An isoleucine follows a proline in a loop of the target, an Ig-like domain-containing protein, placing a branched hydrocarbon side chain just ahead of a run of polar residues. The binder set against this site is a nanobody.

Target sequence: MTITLASGKKQVISVTVQKTTVRTTKITGLKSSVTVARNKKLTLKPVISPITSQEKVTYSSSNKKIATVSSSGVITGKKKGTAYITVKSGKIRKKVKVVVMS

Starting nanobody: EVQLVESGGGLVQPGGSLRLSCAASGFTFSSYIMGWFRQAPGQEREFVAAIDGLTNRIDYSDSAEGRFTISRDNAKNTVYLQMNSLKPEDTGVYFCARVDRYSGGRRKLVWGQGTQVTVSS

Backbone model:
């Protein structure tokens, strides 16, 4: 950070922000593949390490026409086929293959 | 009001041991995750160990695993950190933390005041 003194002289100040951010190092508790029937639900239960992590868990679907996922990790089967749900926490990502049956 | 009061810090030689305590009040202790963190001068506060009161799951940092043991006594509302085989790099202020439950993708930590641990010849 650069500040300007009343004399007009510039001074570089090194500012160290002292904060605690406990980051996710691992996601477990997920199968590589799951099956859900059309119009049925399945809740993912990822296990985040360390248990003190402050990084959100988010979910996304590769194809919402085949399978959707809520912000709480609830998968809904929509159409027969295959989609992938990505479970993310910080920089850690895991994919779960979802096979939707008729 | 939530209070976390750490004790048990001190000066110890390399290879020595210390047992830290954190007395908690103002909340339902048995249902929370409790953790230990440490901060060396000029460094960010870093995770050391945590224990979940509901599931009894325990996590350690890489530097703590094998040397430190976290435990809790719900009757005394106290969390402990047994530190063995101490090294100079373990020097710092050790903080107790209450870790709020994961809700809506966010956690919050409530901190104690800290206790100094110095490992020196």
């Amino acid at each position: 950070m650069t500040i300007t003194l009343a004399s007009g002289k510039k001074q570089v100040i090194s500012v160290t922000v002292q904060k605690t951010t406990v980051r996710t190092t691992k996601i477990t508790g997920l199968k590589s593949s799951v099956t859900v029937a059309r119009n049925k639900k399945l809740t993912l239960k990822p296990v985040i390490s360390p248990i003190t992590s402050q990084e959100k868990v988010t979910y996304s679907s590769s194809n919402k026409k085949i399978a959707t996922v809520s912000s709480s990790g609830v998968i809904t089967g929509k159409k027969k086929g295959t989609a992938y749900i990505t479970v993310k926490s910080g920089k850690i990502r895991k994919k779960v293959k979802v096979v939707v049956m008729s | 009001e939530v209070q976390l009061v750490e004790s048990g810090g001190g000066l110890v030689q390399p290879g020595g041991s210390l047992r830290l305590s954190c007395a908690a009040s103002g909340f339902t202790f048995s249902s929370y995750i409790m953790g230990w963190f440490r901060q060396a001068p000029g460094q960010e506060r870093e995770f050391v160990a945590a224990i979940d009161g509901l599931t009894n799951r325990i996590d350690y940092s890489d530097s703590a695993e094998g040397r430190f043991t976290i435990s809790r006594d719900n009757a005394k509302n106290t969390v402990y950190l047994q530190m063995n085989s101490l090294k100079p790099e373990d020097t710092g202020v050790y903080f107790c933390a209450r870790v709020d439950r994961y809700s809506g993708g966010r956690r919050k930590l409530v901190w104690g005041q800290g206790t100094q641990v110095t490992v020196s010849s």

All structures and outcomes described here are computed predictions, and none has been measured. Each mutant is made from the template, the best design so far, and compared with it. Residues are numbered sequentially along each chain, without an antibody numbering scheme, which makes the target's isoleucine I51.

## Mutant 1: D59N

In the binder's CDR2, D59N exchanges a carboxylate for an amide. The starting design cannot be placed reliably on the target, so D59 has no known partners.

Predicted binding is reduced, and the starting design remains the template. The mutant's placement is also uncertain, leaving no contacts to explain the result.

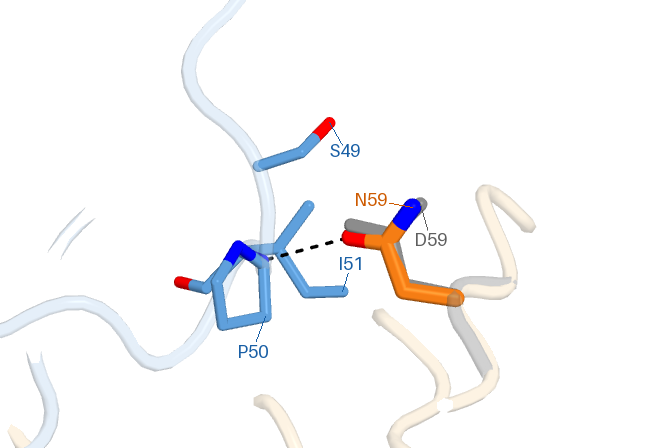
D59N near target S49, P50 and I51, with the old binder laid onto the new pose, the old side chain in gray, the new one in orange and target residues in blue. Only one of the repeated predictions is pictured each time, with dashes for its possible hydrogen bonds; the text counts only contacts that most of the models share.

## Mutant 2: G104D

G104D puts an acidic side chain on a CDR3 glycine whose position relative to the target is likewise unknown.

The mutation improves predicted binding and enters the template. The nanobody now adopts a defined pose, yet D104 makes no lasting contact with the target. Replacing a flexible glycine may narrow the range of shapes open to the loop.

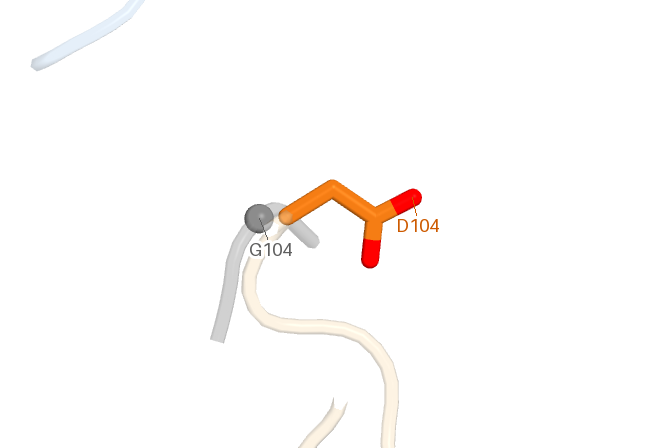
G104D, with the old binder laid onto the new pose and no target residue near enough to draw.

## Mutant 3: A50V+D59G

Both mutations lie in CDR2. Binder A50 rests against target I51, while binder D59 touches P50 and I51 and hydrogen-bonds to the I51 backbone.

Predicted binding is greatly reduced, and the pair is dropped. No reliable pose remains. Valine may crowd I51, and glycine has no side chain to supply the hydrogen bond, but the two effects cannot be separated.

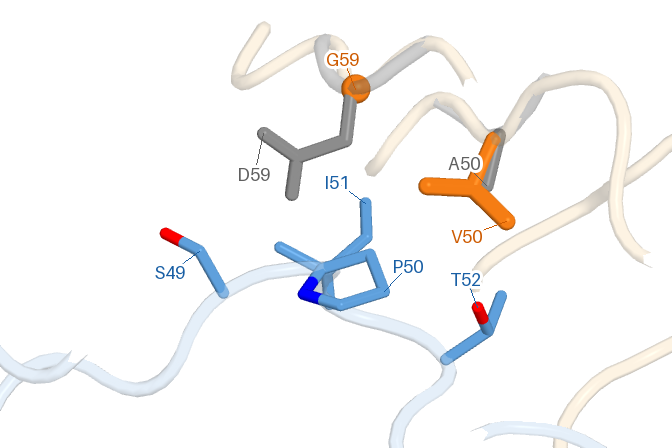
A50V+D59G laid onto the earlier pose, beside target S49, P50, I51 and T52.

## Mutant 4: D52N

D52N neutralizes a CDR2 aspartate that only grazes target I51.

With the amide, predicted binding is reduced, so D52 stays. The pose becomes uncertain, which so faint a contact does not explain. Since the two side chains are similar in size, charge or hydrogen-bonding pattern may be what matters.

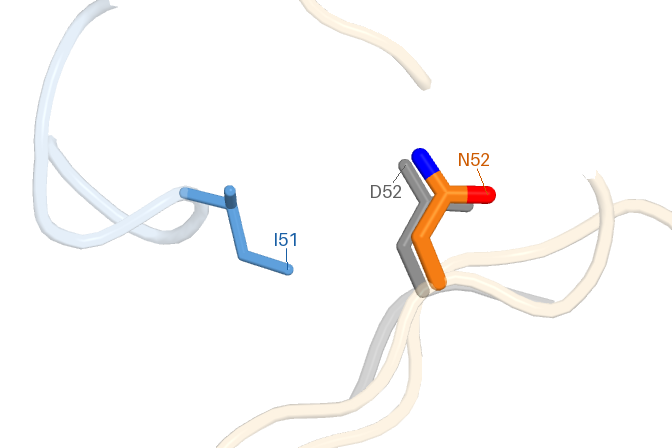
D52N beside target I51.

## Mutant 5: L109F

Near the end of CDR3, L109F substitutes an aromatic ring for a leucine that leans on target Q54.

Predicted binding is improved, and this mutant becomes the template. F109 keeps Q54 and also reaches target T20, V22 and T52. Binder F37 and W111 come against T20, while binder R107 leaves Q54. The broad ring probably covers the methyl groups of the valine and threonines better than leucine can.

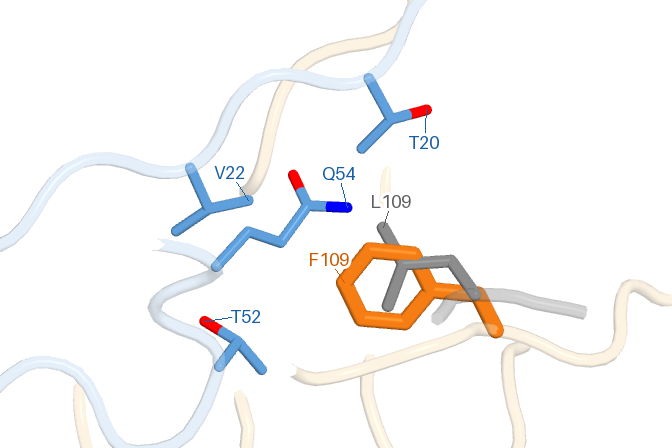
L109F among target T20, V22, T52 and Q54.

## Mutant 6: I33M+R57I

Binder I33 in CDR1 and R57 in CDR2 both lie against target I51. R57 also forms hydrogen bonds to target S49 and the backbone of I48.

Together the mutations sharply reduce predicted binding, and neither is kept. The complex has no dependable arrangement. Isoleucine cannot replace the arginine's hydrogen bonds, a plausible cause, although the more flexible methionine may contribute.

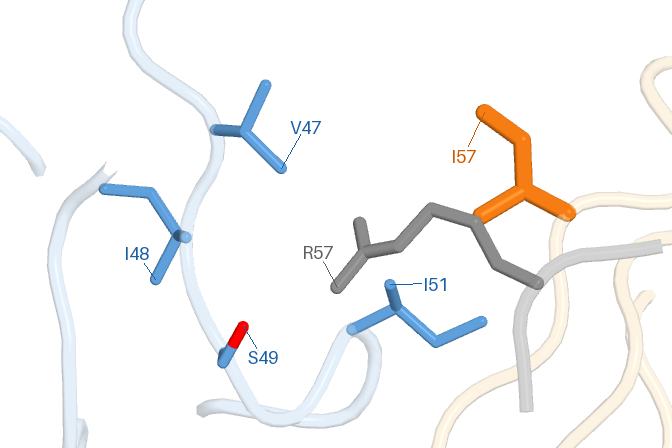
R57I beside target V47, I48, S49 and I51.

## Mutant 7: R57Y

R57Y alters the same arginine alone, putting a phenol in place of the side chain that bonds to target I48 and S49 and flanks I51.

Again predicted binding is greatly reduced, and the template retains R57. The mutant finds no clear pose. Tyrosine offers bulk and a hydroxyl, so the target strand seems to need something more specific, probably arginine's reach and its array of hydrogen-bond donors.

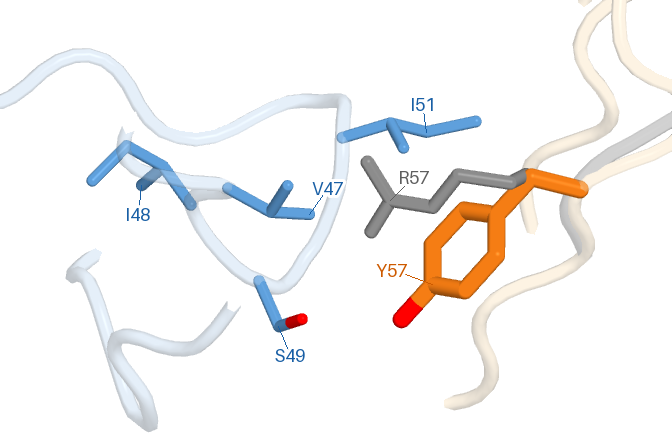
R57Y laid onto the earlier pose, with target V47, I48, S49 and I51.

## Mutant 8: R107W+F109Q

This pair adds an aromatic side chain at one CDR3 position and removes one from another. Binder R107 hydrogen-bonds to the target's I51 backbone and touches T52 and S53, while F109 covers T20, V22, T52 and Q54.

A large reduction in predicted binding leaves the template as it was. The mutant cannot be placed with confidence. Tryptophan may fit poorly along the target loop, and glutamine lacks the ring's nonpolar face; either could be responsible.

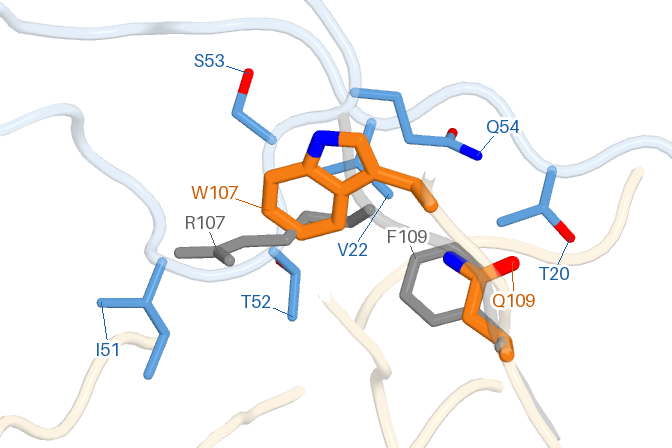
R107W+F109Q laid onto the earlier pose, with target T20, V22 and I51 through Q54.

## Mutant 9: S103P+K108Y

Proline and tyrosine replace S103 and K108, CDR3 residues with no persistent target partner.

Predicted binding is improved, and both mutations are carried forward. Y108 lies against target Q18, while P103 stays out of contact. Binder Y102 gains a hydrogen bond to the Q18 backbone, binder E44 forms a salt bridge with target K19, and D59 settles against I51. Meanwhile, binder F37 releases T20, and R107 releases T52 and S53. The tyrosine may add useful surface and the proline may stiffen the loop, but their shares are unknown.

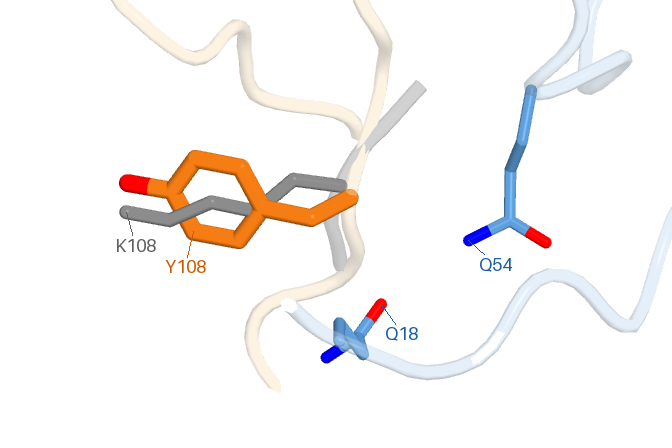
K108Y near target Q18 and Q54, with the old binder laid onto the new pose.

## Mutant 10: R107Q+F109V

Both CDR3 side chains become shorter. In the template, R107 hydrogen-bonds to the target's I51 backbone and, through its own backbone, to Q54. F109 contacts target V22, T52 and Q54, and its backbone bonds to Q18.

Predicted binding is strongly reduced, and the mutant is set aside. It has no settled pose. Valine probably cannot span the ring's patch, and glutamine gives up length and charge, though neither is tested alone.

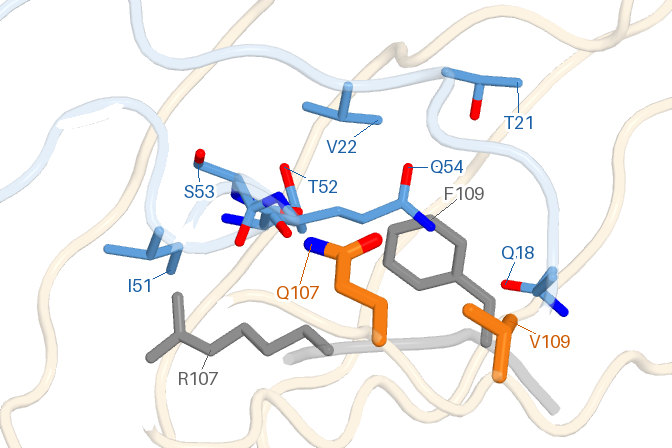
R107Q+F109V laid onto the earlier pose, with target residues including Q18, V22, I51, T52 and Q54.

## Mutant 11: D52L

D52L places a hydrophobic side chain where the CDR2 aspartate brushes target I51.

This reduces predicted binding, and D52 is retained. Leucine still only skims I51. Binder F37, F109 and W111 gain contact with target T20, but Y102, Y108 and F109 lose their links to Q18. Since asparagine also fares poorly here, the carboxylate may help indirectly, perhaps by organizing the binder's loops.

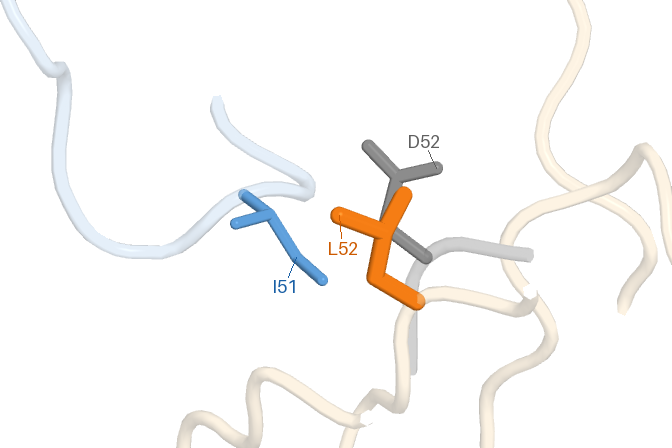
D52L beside target I51.

## Mutant 12: D100G+R107K

In CDR3, D100G removes a side chain with no regular target contact. R107K keeps the positive charge of a residue that bonds to the target's I51 backbone and engages Q54.

The pair improves predicted binding and joins the template. K107 preserves the bond to I51, lies along I51, T52 and S53, and pairs backbone to backbone with S53. Binder D104 now meets target K56 and makes a main-chain hydrogen bond with V57, and binder R106 reaches Q54. Y102 and Y108 let go of Q18. G100 remains out of contact. The slimmer lysine, perhaps helped by glycine's flexibility, appears to let CDR3 follow the target loop more closely.

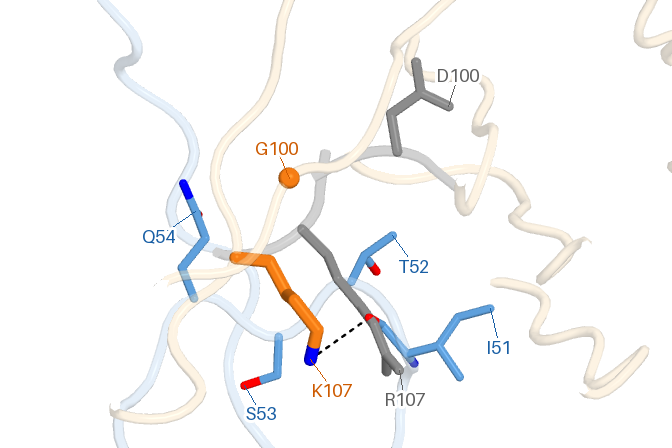
D100G+R107K with target I51, T52, S53 and Q54.

## Mutant 13: R106E

R106E reverses the charge of a CDR3 residue lying across target Q54, E55 and K56.

Predicted binding is reduced, so the arginine stays. E106 holds no stable contact, and the pose shifts. Binder D104 loses K56 and V57, and D59 no longer presses on I51, although F37 and K107 gain contacts. Repulsion from target E55 is a plausible cause, as is the loss of arginine's long contact surface.

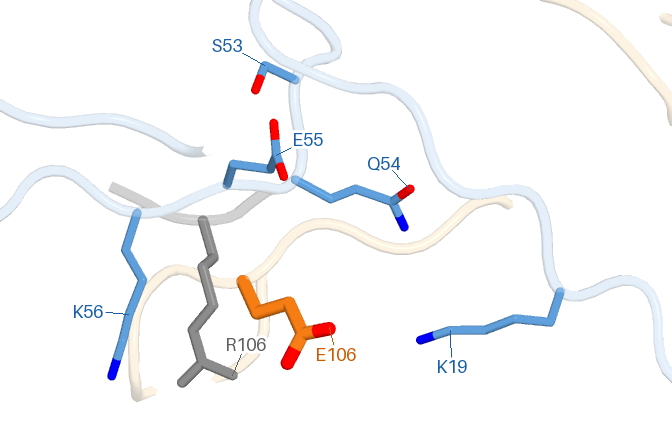
R106E with target K19, S53, Q54, E55 and K56.

## Mutant 14: D104G+F109L

These CDR3 positions revert to their starting residues. In the template, D104 touches target K56 and pairs with the V57 backbone, while F109 covers V22, T52 and Q54 and bonds through its backbone to Q18.

The double reversion greatly reduces predicted binding and is discarded. In a shifted pose, G104 has no steady partner, L109 keeps only Q54, and binder R106 leaves Q54, E55 and K56. New contacts by F37 and K107 apparently fail to compensate. This mutant alone cannot apportion the loss.

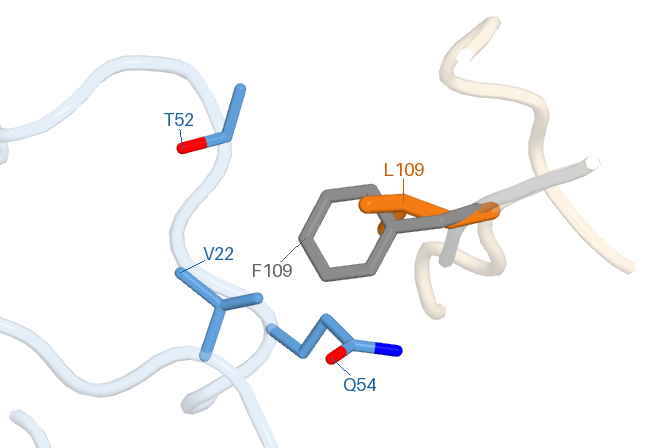
F109L near target V22, T52 and Q54, with the old binder laid onto the new pose.

## Mutant 15: Y102A+G105A

Alanine replaces both Y102, which has no sustained target contact, and G105, which lightly touches target S53 and E55. Both belong to CDR3.

Predicted binding is reduced by a wide margin, and the template stands. Neither alanine engages the target. The pose moves, parting D104 from target K56 and V57, and R106 from Q54. The tyrosine may support the loop internally, or the glycine may allow a turn that alanine resists.

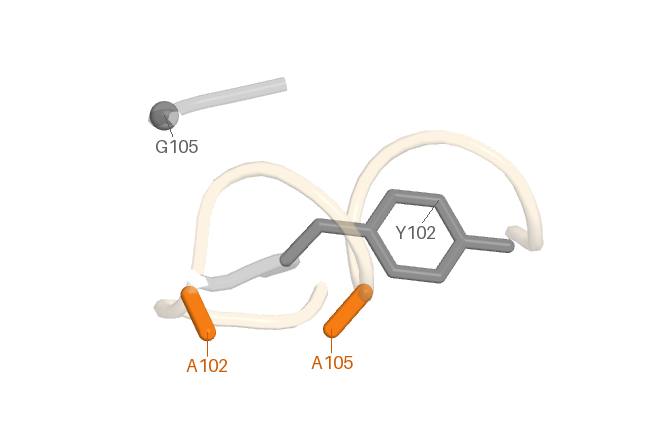
Y102A+G105A, with the old binder laid onto the new pose and no target residue close enough to show.

## Mutant 16: R98H

At the base of CDR3, R98H shortens a side chain that has no consistent contact with the target.

The result is reduced predicted binding, and R98 is kept. Histidine makes no steady contact either, yet the binder shifts. K107 gains a backbone hydrogen bond to target Q54, while D59 stops resting on I51 and D104 loses K56 and V57. R98 may therefore help hold CDR3 in shape.

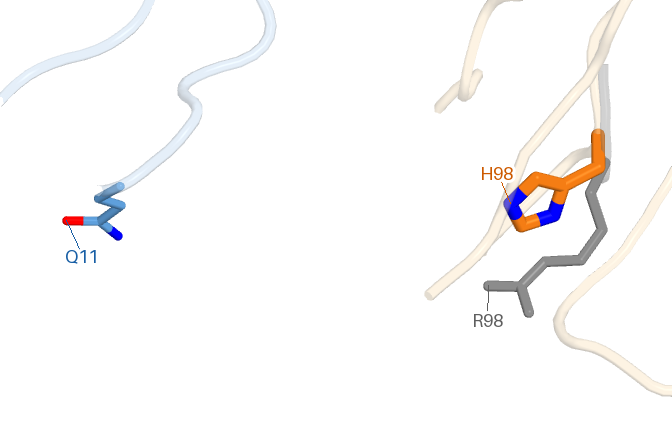
R98H with target Q11.

## Mutant 17: F109L

F109L now comes alone, removing the CDR3 ring that spans target V22, T52 and Q54.

Predicted binding is greatly reduced, so F109 remains. Leucine touches only Q54, and the backbone bond to Q18 disappears. As the pose shifts, F37 and K107 find new contacts, but D104 loses K56 and V57, and R106 loses Q54. This mutation suffices for a large loss without D104G, suggesting that the ring positions the rest of CDR3.

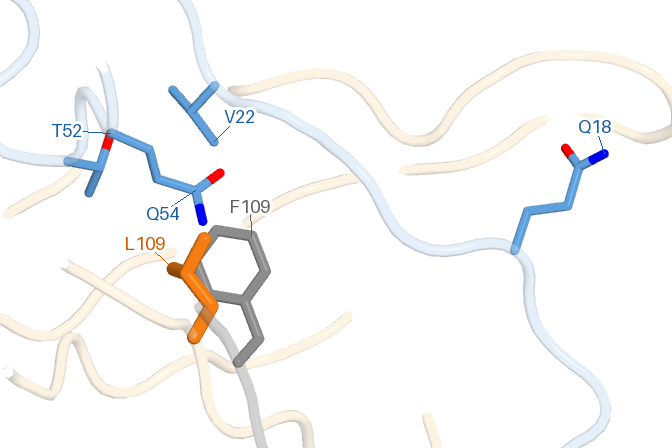
F109L with target Q18, V22, T52 and Q54.

## Mutant 18: K107R

K107R restores the CDR3 arginine while leaving G100 in place. The lysine runs along target I51, T52 and S53 and bonds to the backbones of I51 and S53.

Arginine reduces predicted binding and is not adopted. It keeps the I51 hydrogen bond and touches T52, S53 and Q54, but the main-chain pairing with S53 is lost, as are the contacts of D104 with K56 and V57. Lysine itself is thus favored in this template, probably because its smaller tip lets the backbones align.

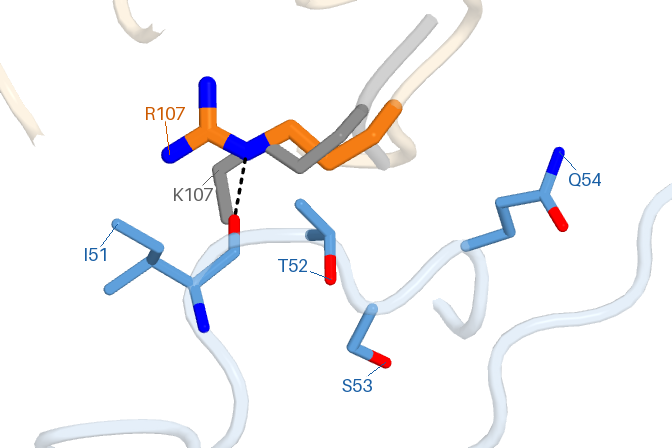
K107R with target I51, T52, S53 and Q54.

## The final design

The best design is mutant 12, which carries D100G+S103P+G104D+R107K+K108Y+L109F, all in CDR3. Its predicted binding is greatly improved over the start, and its interface is modelled with moderate confidence.

Final sequence: EVQLVESGGGLVQPGGSLRLSCAASGFTFSSYIMGWFRQAPGQEREFVAAIDGLTNRIDYSDSAEGRFTISRDNAKNTVYLQMNSLKPEDTGVYFCARVGRYPDGRKYFVWGQGTQVTVSS

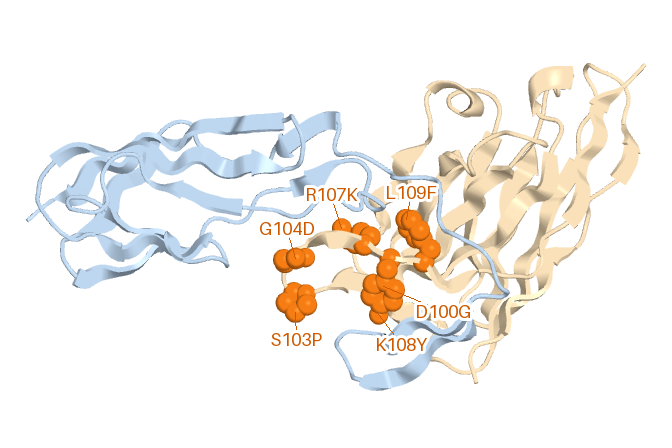
The whole final complex, with the target in pale blue, the binder in pale orange and side chains that differ from the start as orange spheres.

## What the target wants

The predictions favor a binder that surrounds the side chain of target I51 and hydrogen-bonds to the nearby backbone. Binder I33 and the small A50 supply nonpolar contact. Arginine at binder position 57 bonds to target I48 and S49, while aspartate at 59 and lysine at 107 bond to the I51 backbone.

At the neighboring patch of target V22, T52 and Q54, the predictions favor phenylalanine at binder position 109, with binder F37, F47 and V99 adding hydrophobic surface. Farther along, the long, positive R106 lies across target Q54 to K56, and binder D104 and K107 pair with the target's main chain.

The changes to avoid include a smaller side chain at binder position 109, loss of arginine at 57, a negative charge at 106 and, in the final loop, arginine at 107. The predictions also favor keeping binder D52, R98 and the pair Y102 and G105, which make little or no contact with the target but may shape the loops that do.